Biochemist: A lone tryptophan sits in a loop of our target, a DinB-like domain-containing protein from a Vulcanimicrobiota bacterium. The binder is a nanobody, numbered sequentially rather than by an antibody scheme.

The target sequence is: MSAARARARRYGLRVVFADLGDWAACELLAEYDARNREIRVNRRVAGSLRGTELRRFVDLAVAHELYHHREAIGEVRRLEKRSEREAAADAFALTVVALQ

The starting nanobody is: QVQLQESGGGLVEAGGSLRLSCLGSGLISIMYARGWFRQAPGKEREFVASIILSVDSTNYADSVKGRFTISRDNAKNTVYLQMSSLKPEDTAVYYCAGADVSRGRVWGQGTQVTVSS

Backbone model:
Amino acid sequence: MSAARARARRYGLRVVFADLGDWAACELLAEYDARNREIRVNRRVAGSLRGTELRRFVDLAVAHELYHHREAIGEVRRLEKRSEREAAADAFALTVVALQ
Amino acid sequence: QVQLQESGGGLVEAGGSLRLSCLGSGLISIMYARGWFRQAPGKEREFVASIILSVDSTNYADSVKGRFTISRDNAKNTVYLQMSSLKPEDTAVYYCAGADVSRGRVWGQGTQVTVSS
């Protein structure tokens, strides 16, 4: 189990694969659902990947959405602009994946 | 905010090659795909190629497979479309596309590619 998925599990979040639309049209790659305590990874995108690329995509997606859970529970400060929050989530995801 | 600008279009003879560039500015999430679309006169805009930024996974329309290659240069915030073995049917305005986390899908202004016979 990757570090990202293990972290999500410790927060009590489920990681599921779901159809979030056509990724080629820049639709969702993943999403965090606070209500259901889920991180949903787009099955269409994952289905187009394999091996190392699939693992890296899933790990980055899970870590990115986990950051939004951390915002929701007050573990990290919620920045004012949405673009800043997404940048912080990306930075967190890259850090988690790099540490393996 | 993400802004996209295409360059590199022009007139080229059939069988020739051309490289399009898509310069991005603003914050571009690693979780988003970048892509190329094209629109010929009197036709709908159609998908050409895409790349998932986090893993460099590529996808192509059947009509361009083996002839076009999408790539990226992270240091320049740029996505490329290398076009080879060009045909008159490839004549179109080429648009790059991406996502802005706050605004949804973002399009460039387009660059004209004309392939003469």

How is each mutant judged?

Structural biologist: Against the incumbent, the best design so far. Structures and the effects of mutations alike come from computed predictions, not measurements.

Biochemist: What does V55Y+V101E do, in CDR2 and CDR3?

Structural biologist: It is expected to reduce affinity. Neither the starting nanobody nor this mutant can be placed reliably on the target, so contacts offer no explanation.

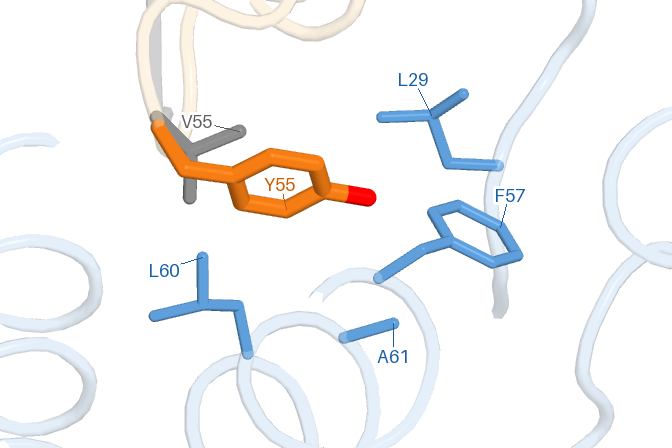
V55Y near target L29, F57, L60 and A61, with the old binder overlaid on the new pose (old side chain gray, new orange, target blue). Throughout, dashed lines are the polar contacts of just the one model drawn; only those that persist from model to model count as bonds in the text.

Biochemist: And S29N+V55S+R105K, one mutation in each CDR?

Structural biologist: Affinity is expected to fall here too. Binder position 105 keeps its positive charge and 55 turns polar, but the binding mode remains uncertain.

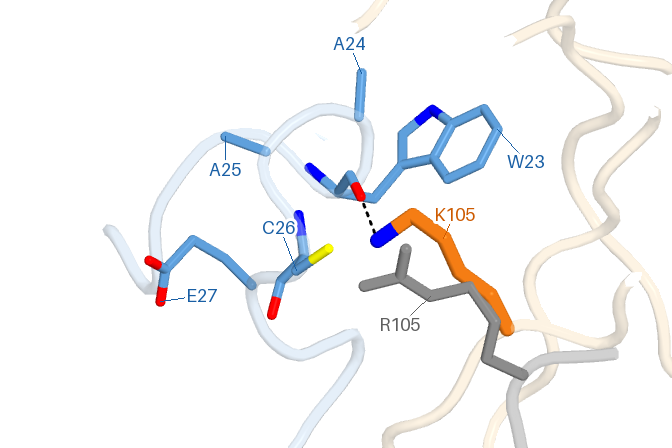
R105K beside target W23 through E27, with the old binder overlaid on the new pose.

Biochemist: What about A99L+R105G, both in CDR3?

Structural biologist: The pair is expected to reduce affinity. It adds hydrophobic bulk and removes a charge without producing a dependable pose.

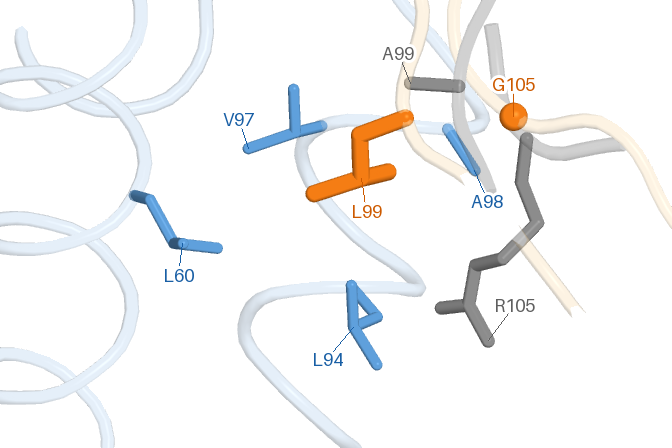
A99L+R105G near target L60, L94, V97 and A98, with the old binder overlaid on the new pose.

Biochemist: How does I30L fare in CDR1?

Structural biologist: Reduced affinity is predicted. The mutation only moves a side-chain branch, and without a trustworthy complex the cause is unclear.

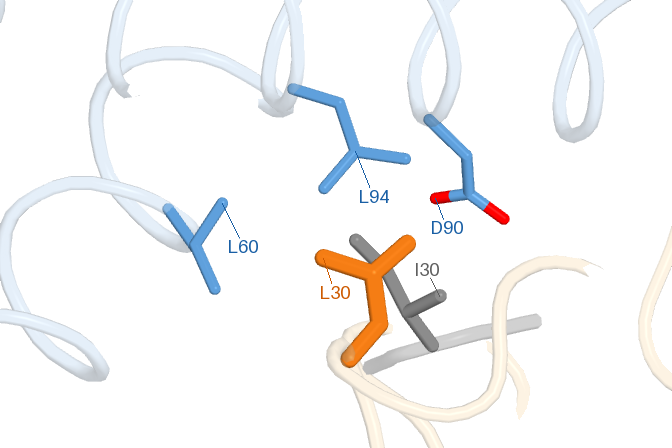
I30L with target L60, D90 and L94.

Biochemist: And I30K+I52W+S102Y?

Structural biologist: That is expected to reduce affinity, so the starting design stays. A charge in CDR1 and aromatic rings in the other two loops leave the placement unresolved.

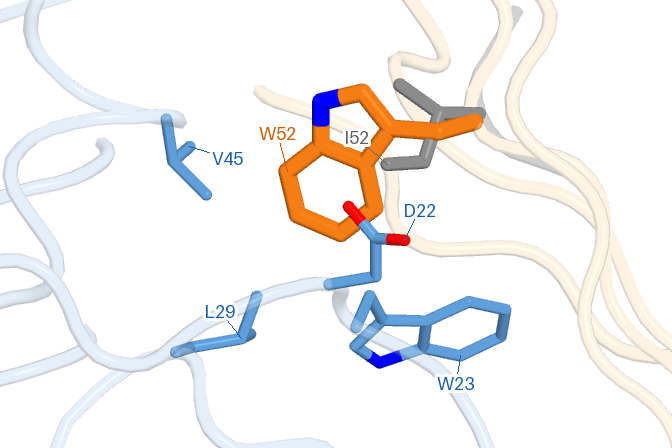
I52W near target D22, W23, L29 and V45, with the old binder overlaid on the new pose.

Biochemist: What does S57K do in CDR2?

Structural biologist: It is expected to enhance affinity, and this mutant becomes the incumbent. A credible pose emerges, with binder K57 lying against target W23, S48 and L49. Lysine's long hydrocarbon stem plausibly reaches nonpolar surface that serine cannot.

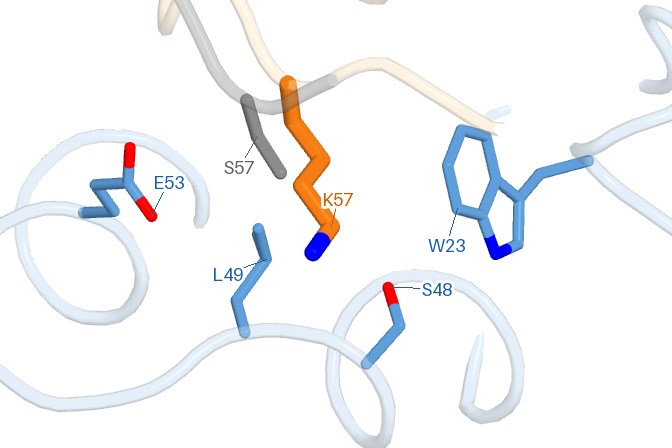
S57K with target W23, S48, L49 and E53.

Biochemist: With K57 in place, what about L27I+S29T+A33L in CDR1?

Structural biologist: Affinity is expected to drop. In the incumbent, binder L27 rests on target S83, E86 and A87, binder S29 hydrogen-bonds to target D90, and binder A33 meets target C26. The mutant loses its reliable pose, perhaps because these sites tolerate little change in branching or bulk.

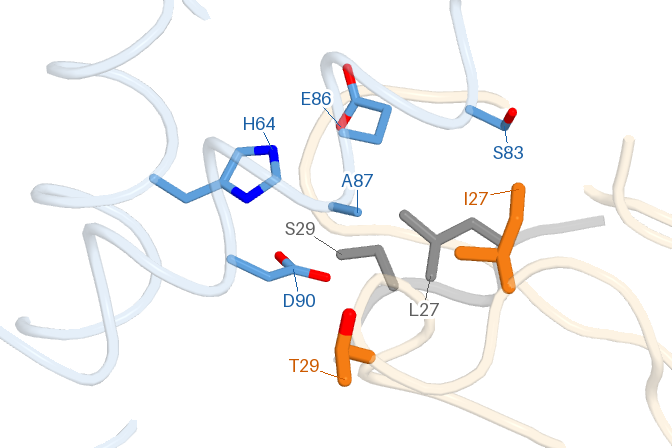
L27I+S29T with target H64, S83, E86, A87 and D90.

Biochemist: And T58Y+D100M+S102Y?

Structural biologist: A large reduction in affinity is expected. Beforehand, binder T58 grazes target W23, while CDR3 holds target R82 through a salt bridge from D100 and a hydrogen bond from S102. Afterward the placement is uncertain. Methionine cannot form that bridge, though no single mutation can be blamed.

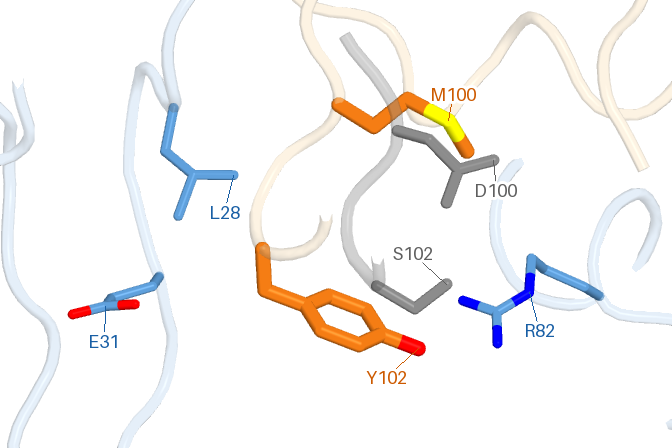
D100M+S102Y near target L28, E31 and R82, with the mutant overlaid on the earlier pose.

Biochemist: What happens with A99P+S102R?

Structural biologist: The pair is expected to enhance affinity greatly, and both carry forward. Contacts explain little: binder A99 skims target C26 and E27, P99 skims only C26, and R102 gives up serine's bond to target R82 without finding a lasting partner.

Elsewhere, binder L27 trades target A87 for R82, and binder R105 settles against target C26. The salt bridges from binder D100 and R105 to target R82 and E27, respectively, disappear. Proline may usefully stiffen CDR3, but its effect is not isolated.

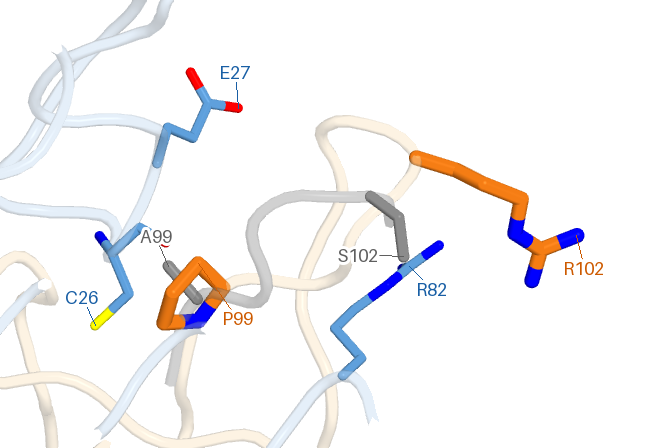
A99P+S102R with target C26, E27 and R82.

Biochemist: How about I28S in CDR1?

Structural biologist: It is expected to reduce affinity. Either side chain only brushes target E86 and D90, but the pose moves. Binder S29 gains a backbone hydrogen bond to target D90, and binder A33 meets target C26 and E27. Meanwhile binder L27 leaves target R82 and E86, and binder M31 leaves target F57. Isoleucine may help shape the loop.

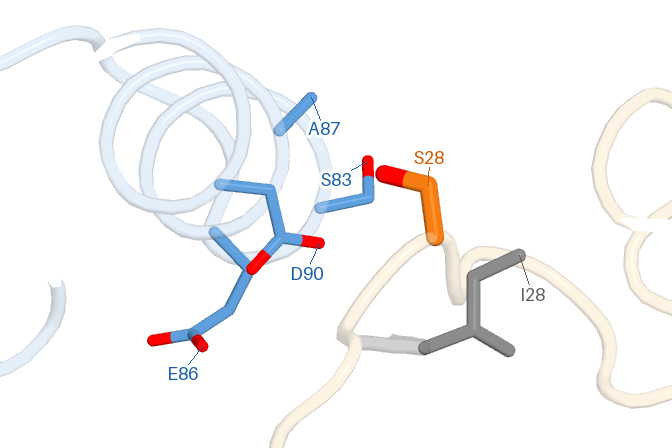
I28S with target S83, E86, A87 and D90.

Biochemist: And M31N, in the same loop?

Structural biologist: Lower affinity is expected. Binder M31 nestles against target F57, L60, A61 and H64 on a helix. Asparagine keeps the last two and hydrogen-bonds to target E65, which in this pose apparently fails to repay the lost hydrophobic contact.

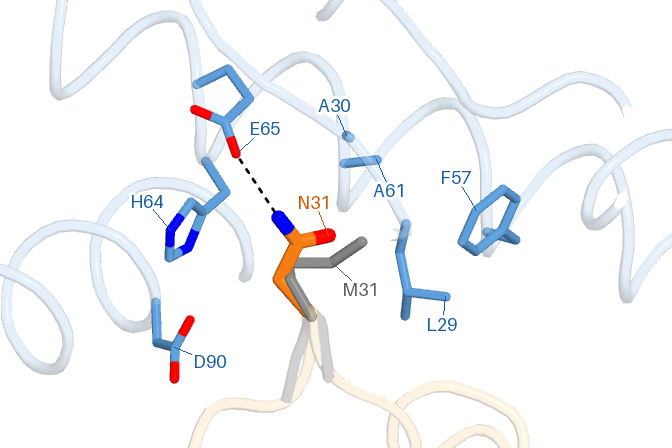
M31N with target L29, A30, F57, A61, H64, E65 and D90.

Biochemist: What does V101P+R103E do in CDR3?

Structural biologist: It is expected to reduce affinity. Binder V101 leans on target R82, whereas proline finds no consistent partner, and neither residue at 103 has one. Lost packing, altered loop shape or the charge reversal could be responsible.

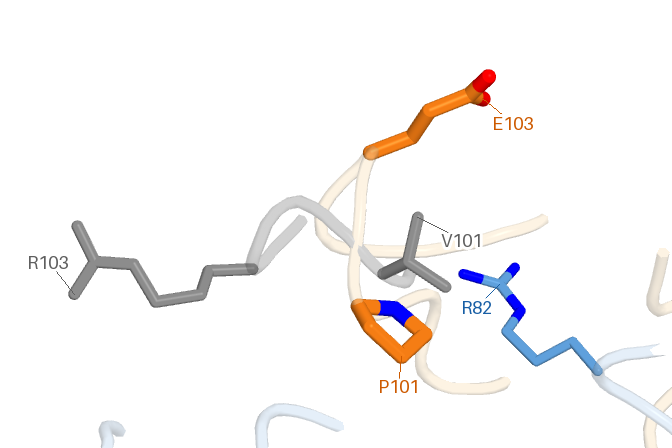
V101P+R103E with target R82.

Biochemist: And M31N+D56G+P99S?

Structural biologist: Predicted affinity declines. Binder N31 again exchanges hydrophobic packing for a bond to target E65, and binder position 56 stays disengaged. S99 packs against target C26 and hydrogen-bonds to the backbone of target E27. Binder D100 regains its bridge to target R82, but binder K57 loses its hold on target S48. Extra polar contacts need not add up to a gain.

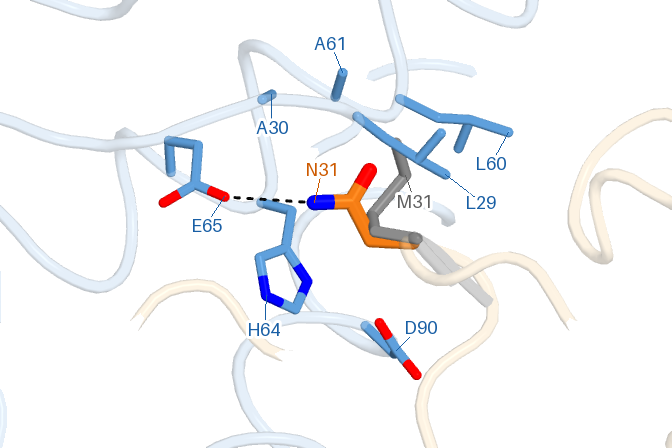
M31N with target L29, A30, L60, A61, H64, E65 and D90.

Biochemist: What about S29T+S50Y+P99T?

Structural biologist: These are expected to reduce affinity sharply. In the incumbent, S50 in CDR2 sits against target A24 and hydrogen-bonds to its backbone, so tyrosine may not fit. The other mutations could disturb binder S29's bond to target D90 and the loop around P99. The mutant has no dependable pose to distinguish these possibilities.

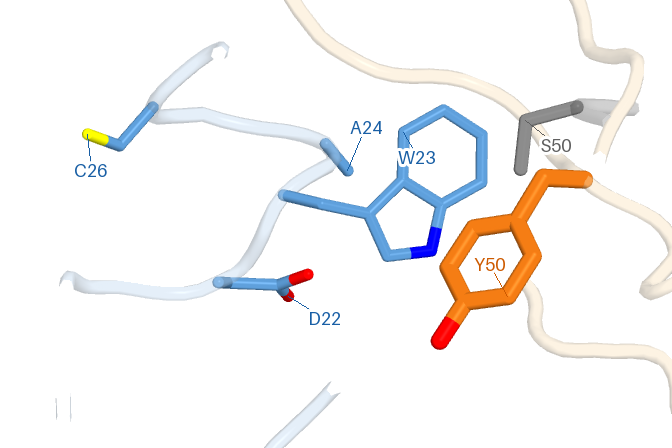
S50Y with target D22, W23, A24 and C26.

Biochemist: And M31N+R34M+V101P?

Structural biologist: Together they are expected to enhance affinity, giving a new incumbent. The pose shifts. Binder N31 loses methionine's packing on target F57, L60 and A61 but keeps H64, and hydrogen-bonds to target E65 and the backbones of target L29 and A30. Binder position 101 moves from target R82 to L28, and M34 grazes target A25 as well as the C26 that arginine brushes.

Binder Y32 also meets target L28, and binder A33 pairs backbones with target E27, although framework F37 and F47 lose target A25 and A24, respectively. M31N and V101P both appear in losing mutants, so either R34M matters or the combination does, perhaps by fitting the target loop more closely.

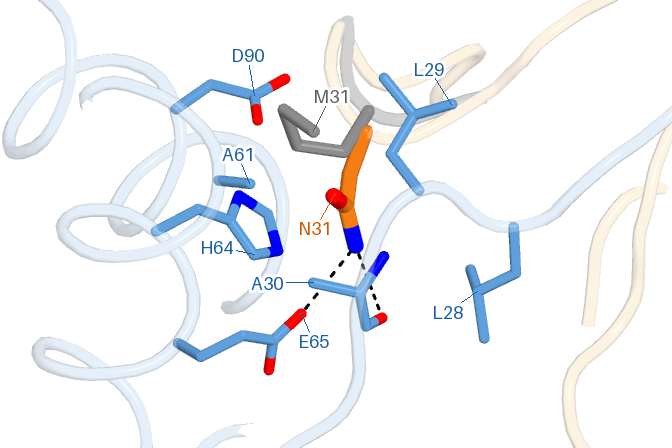
M31N with target L28, L29, A30, A61, H64, E65 and D90.

Biochemist: From there, what does M34R+P99M+P101V do?

Structural biologist: Affinity is expected to fall steeply. The incumbent's P99 now lies against target W23, C26, E27 and L28, with P101 also on L28 and M34 making only light contact. The mutant cannot be placed reliably. Compact, rigid prolines may suit this surface, though the restored arginine could also contribute.

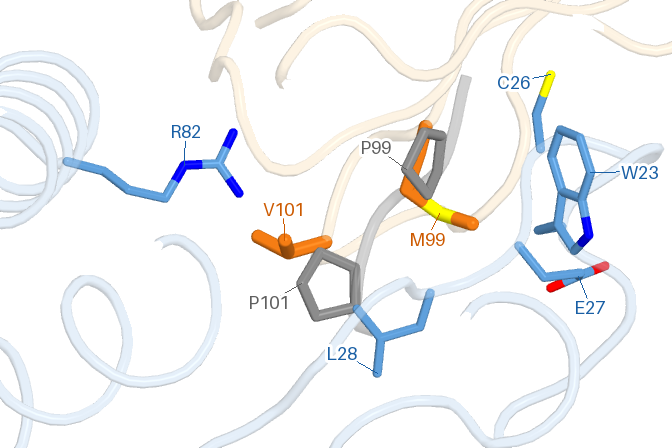
P99M+P101V with target W23, C26, E27, L28 and R82.

Biochemist: How does Y32T+G104R fare?

Structural biologist: It is expected to reduce affinity greatly. Binder Y32 covers target L28, whereas threonine merely brushes target L29. Binder G104 skims target W23, and arginine finds no lasting contact. Despite some new packing elsewhere, binder N31 loses its backbone pairing with target L29, and binder L27 leaves target S83 and E86, suggesting that CDR1 is seated less well.

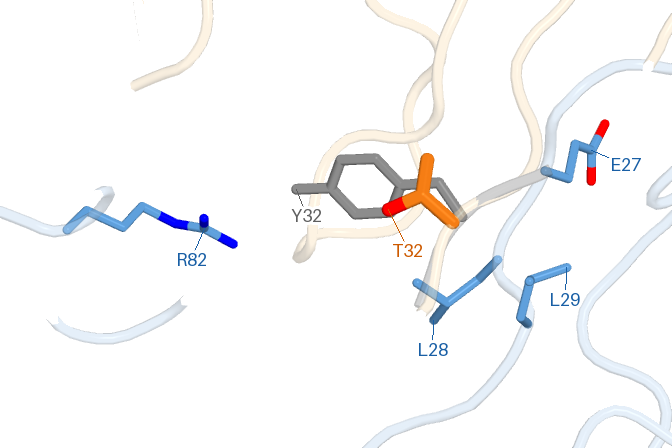
Y32T with target E27, L28, L29 and R82.

Biochemist: And Y32H+P101D?

Structural biologist: Reduced affinity is expected. Both positions let go of target L28: histidine only grazes target L29, and aspartate forms a salt bridge with target R82. Binder N31 also loses its bonds to the target backbone. The new charge pair seems a poor exchange for that grip on the loop.

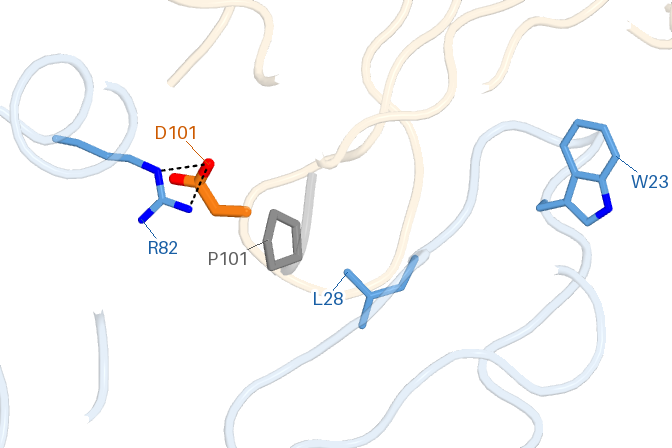
P101D with target W23, L28 and R82.

Biochemist: What about R105N?

Structural biologist: It is expected to reduce affinity. Binder R105 lies against target C26, which the shorter asparagine scarcely reaches, so side-chain length probably matters in this pose.

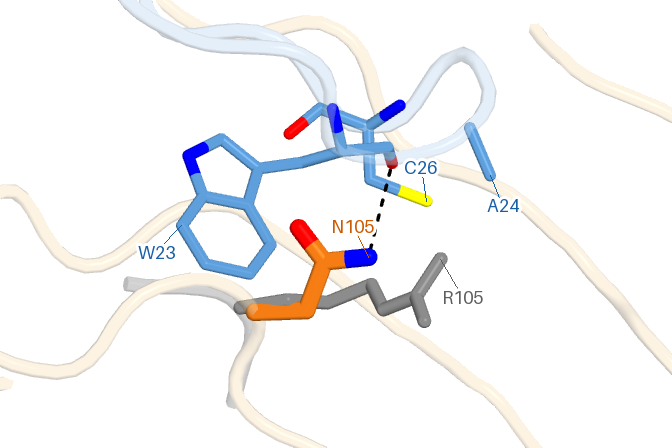
R105N with target W23, A24 and C26.

Biochemist: Which design comes out best overall?

Structural biologist: The one carrying M31N+R34M+S57K+A99P+V101P+S102R. Its interface is confidently modelled, and its expected affinity is greatly enhanced over the start.

Its sequence is: QVQLQESGGGLVEAGGSLRLSCLGSGLISINYAMGWFRQAPGKEREFVASIILSVDKTNYADSVKGRFTISRDNAKNTVYLQMSSLKPEDTAVYYCAGPDPRRGRVWGQGTQVTVSS

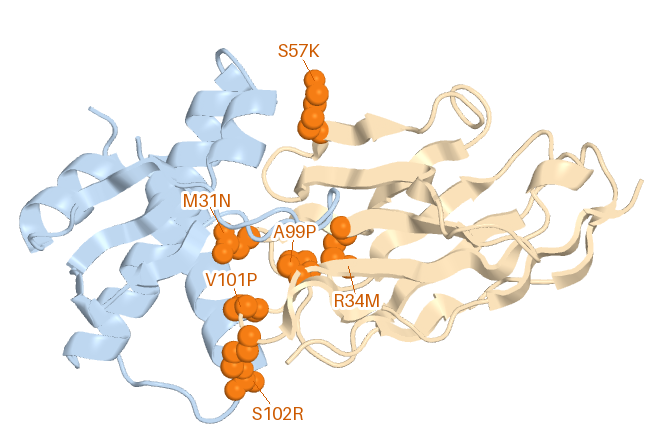
The final complex, with the target pale blue, the binder pale orange and side chains that differ from the start as orange spheres.

Biochemist: So what does this target want from a binder?

Structural biologist: The predictions favor a close fit along target W23 through A30. The binder supplies prolines at 99 and 101, tyrosine at 32, a long arginine at 105, framework aromatics F37 and F47, and backbone hydrogen bonds from N31 and A33. Asparagine at 31, which also bonds to target E65, is favored only alongside M34 and P101.

On the helices, they favor binder L27 against target S83, E86 and A87, a small hydrogen-bonding S29 at target D90, and hydrophobic I30 against target L94. In CDR2, I52 and V55 cover the nonpolar patch around target L49, where binder K57 also packs while forming a salt bridge with target E53.

They disfavor shortening binder I28 or R105, and combinations that uncover target L28, replace P99, or add bulk at binder 29, 33 or 50. A new hydrogen bond or salt bridge is worth weighing against the packing it displaces.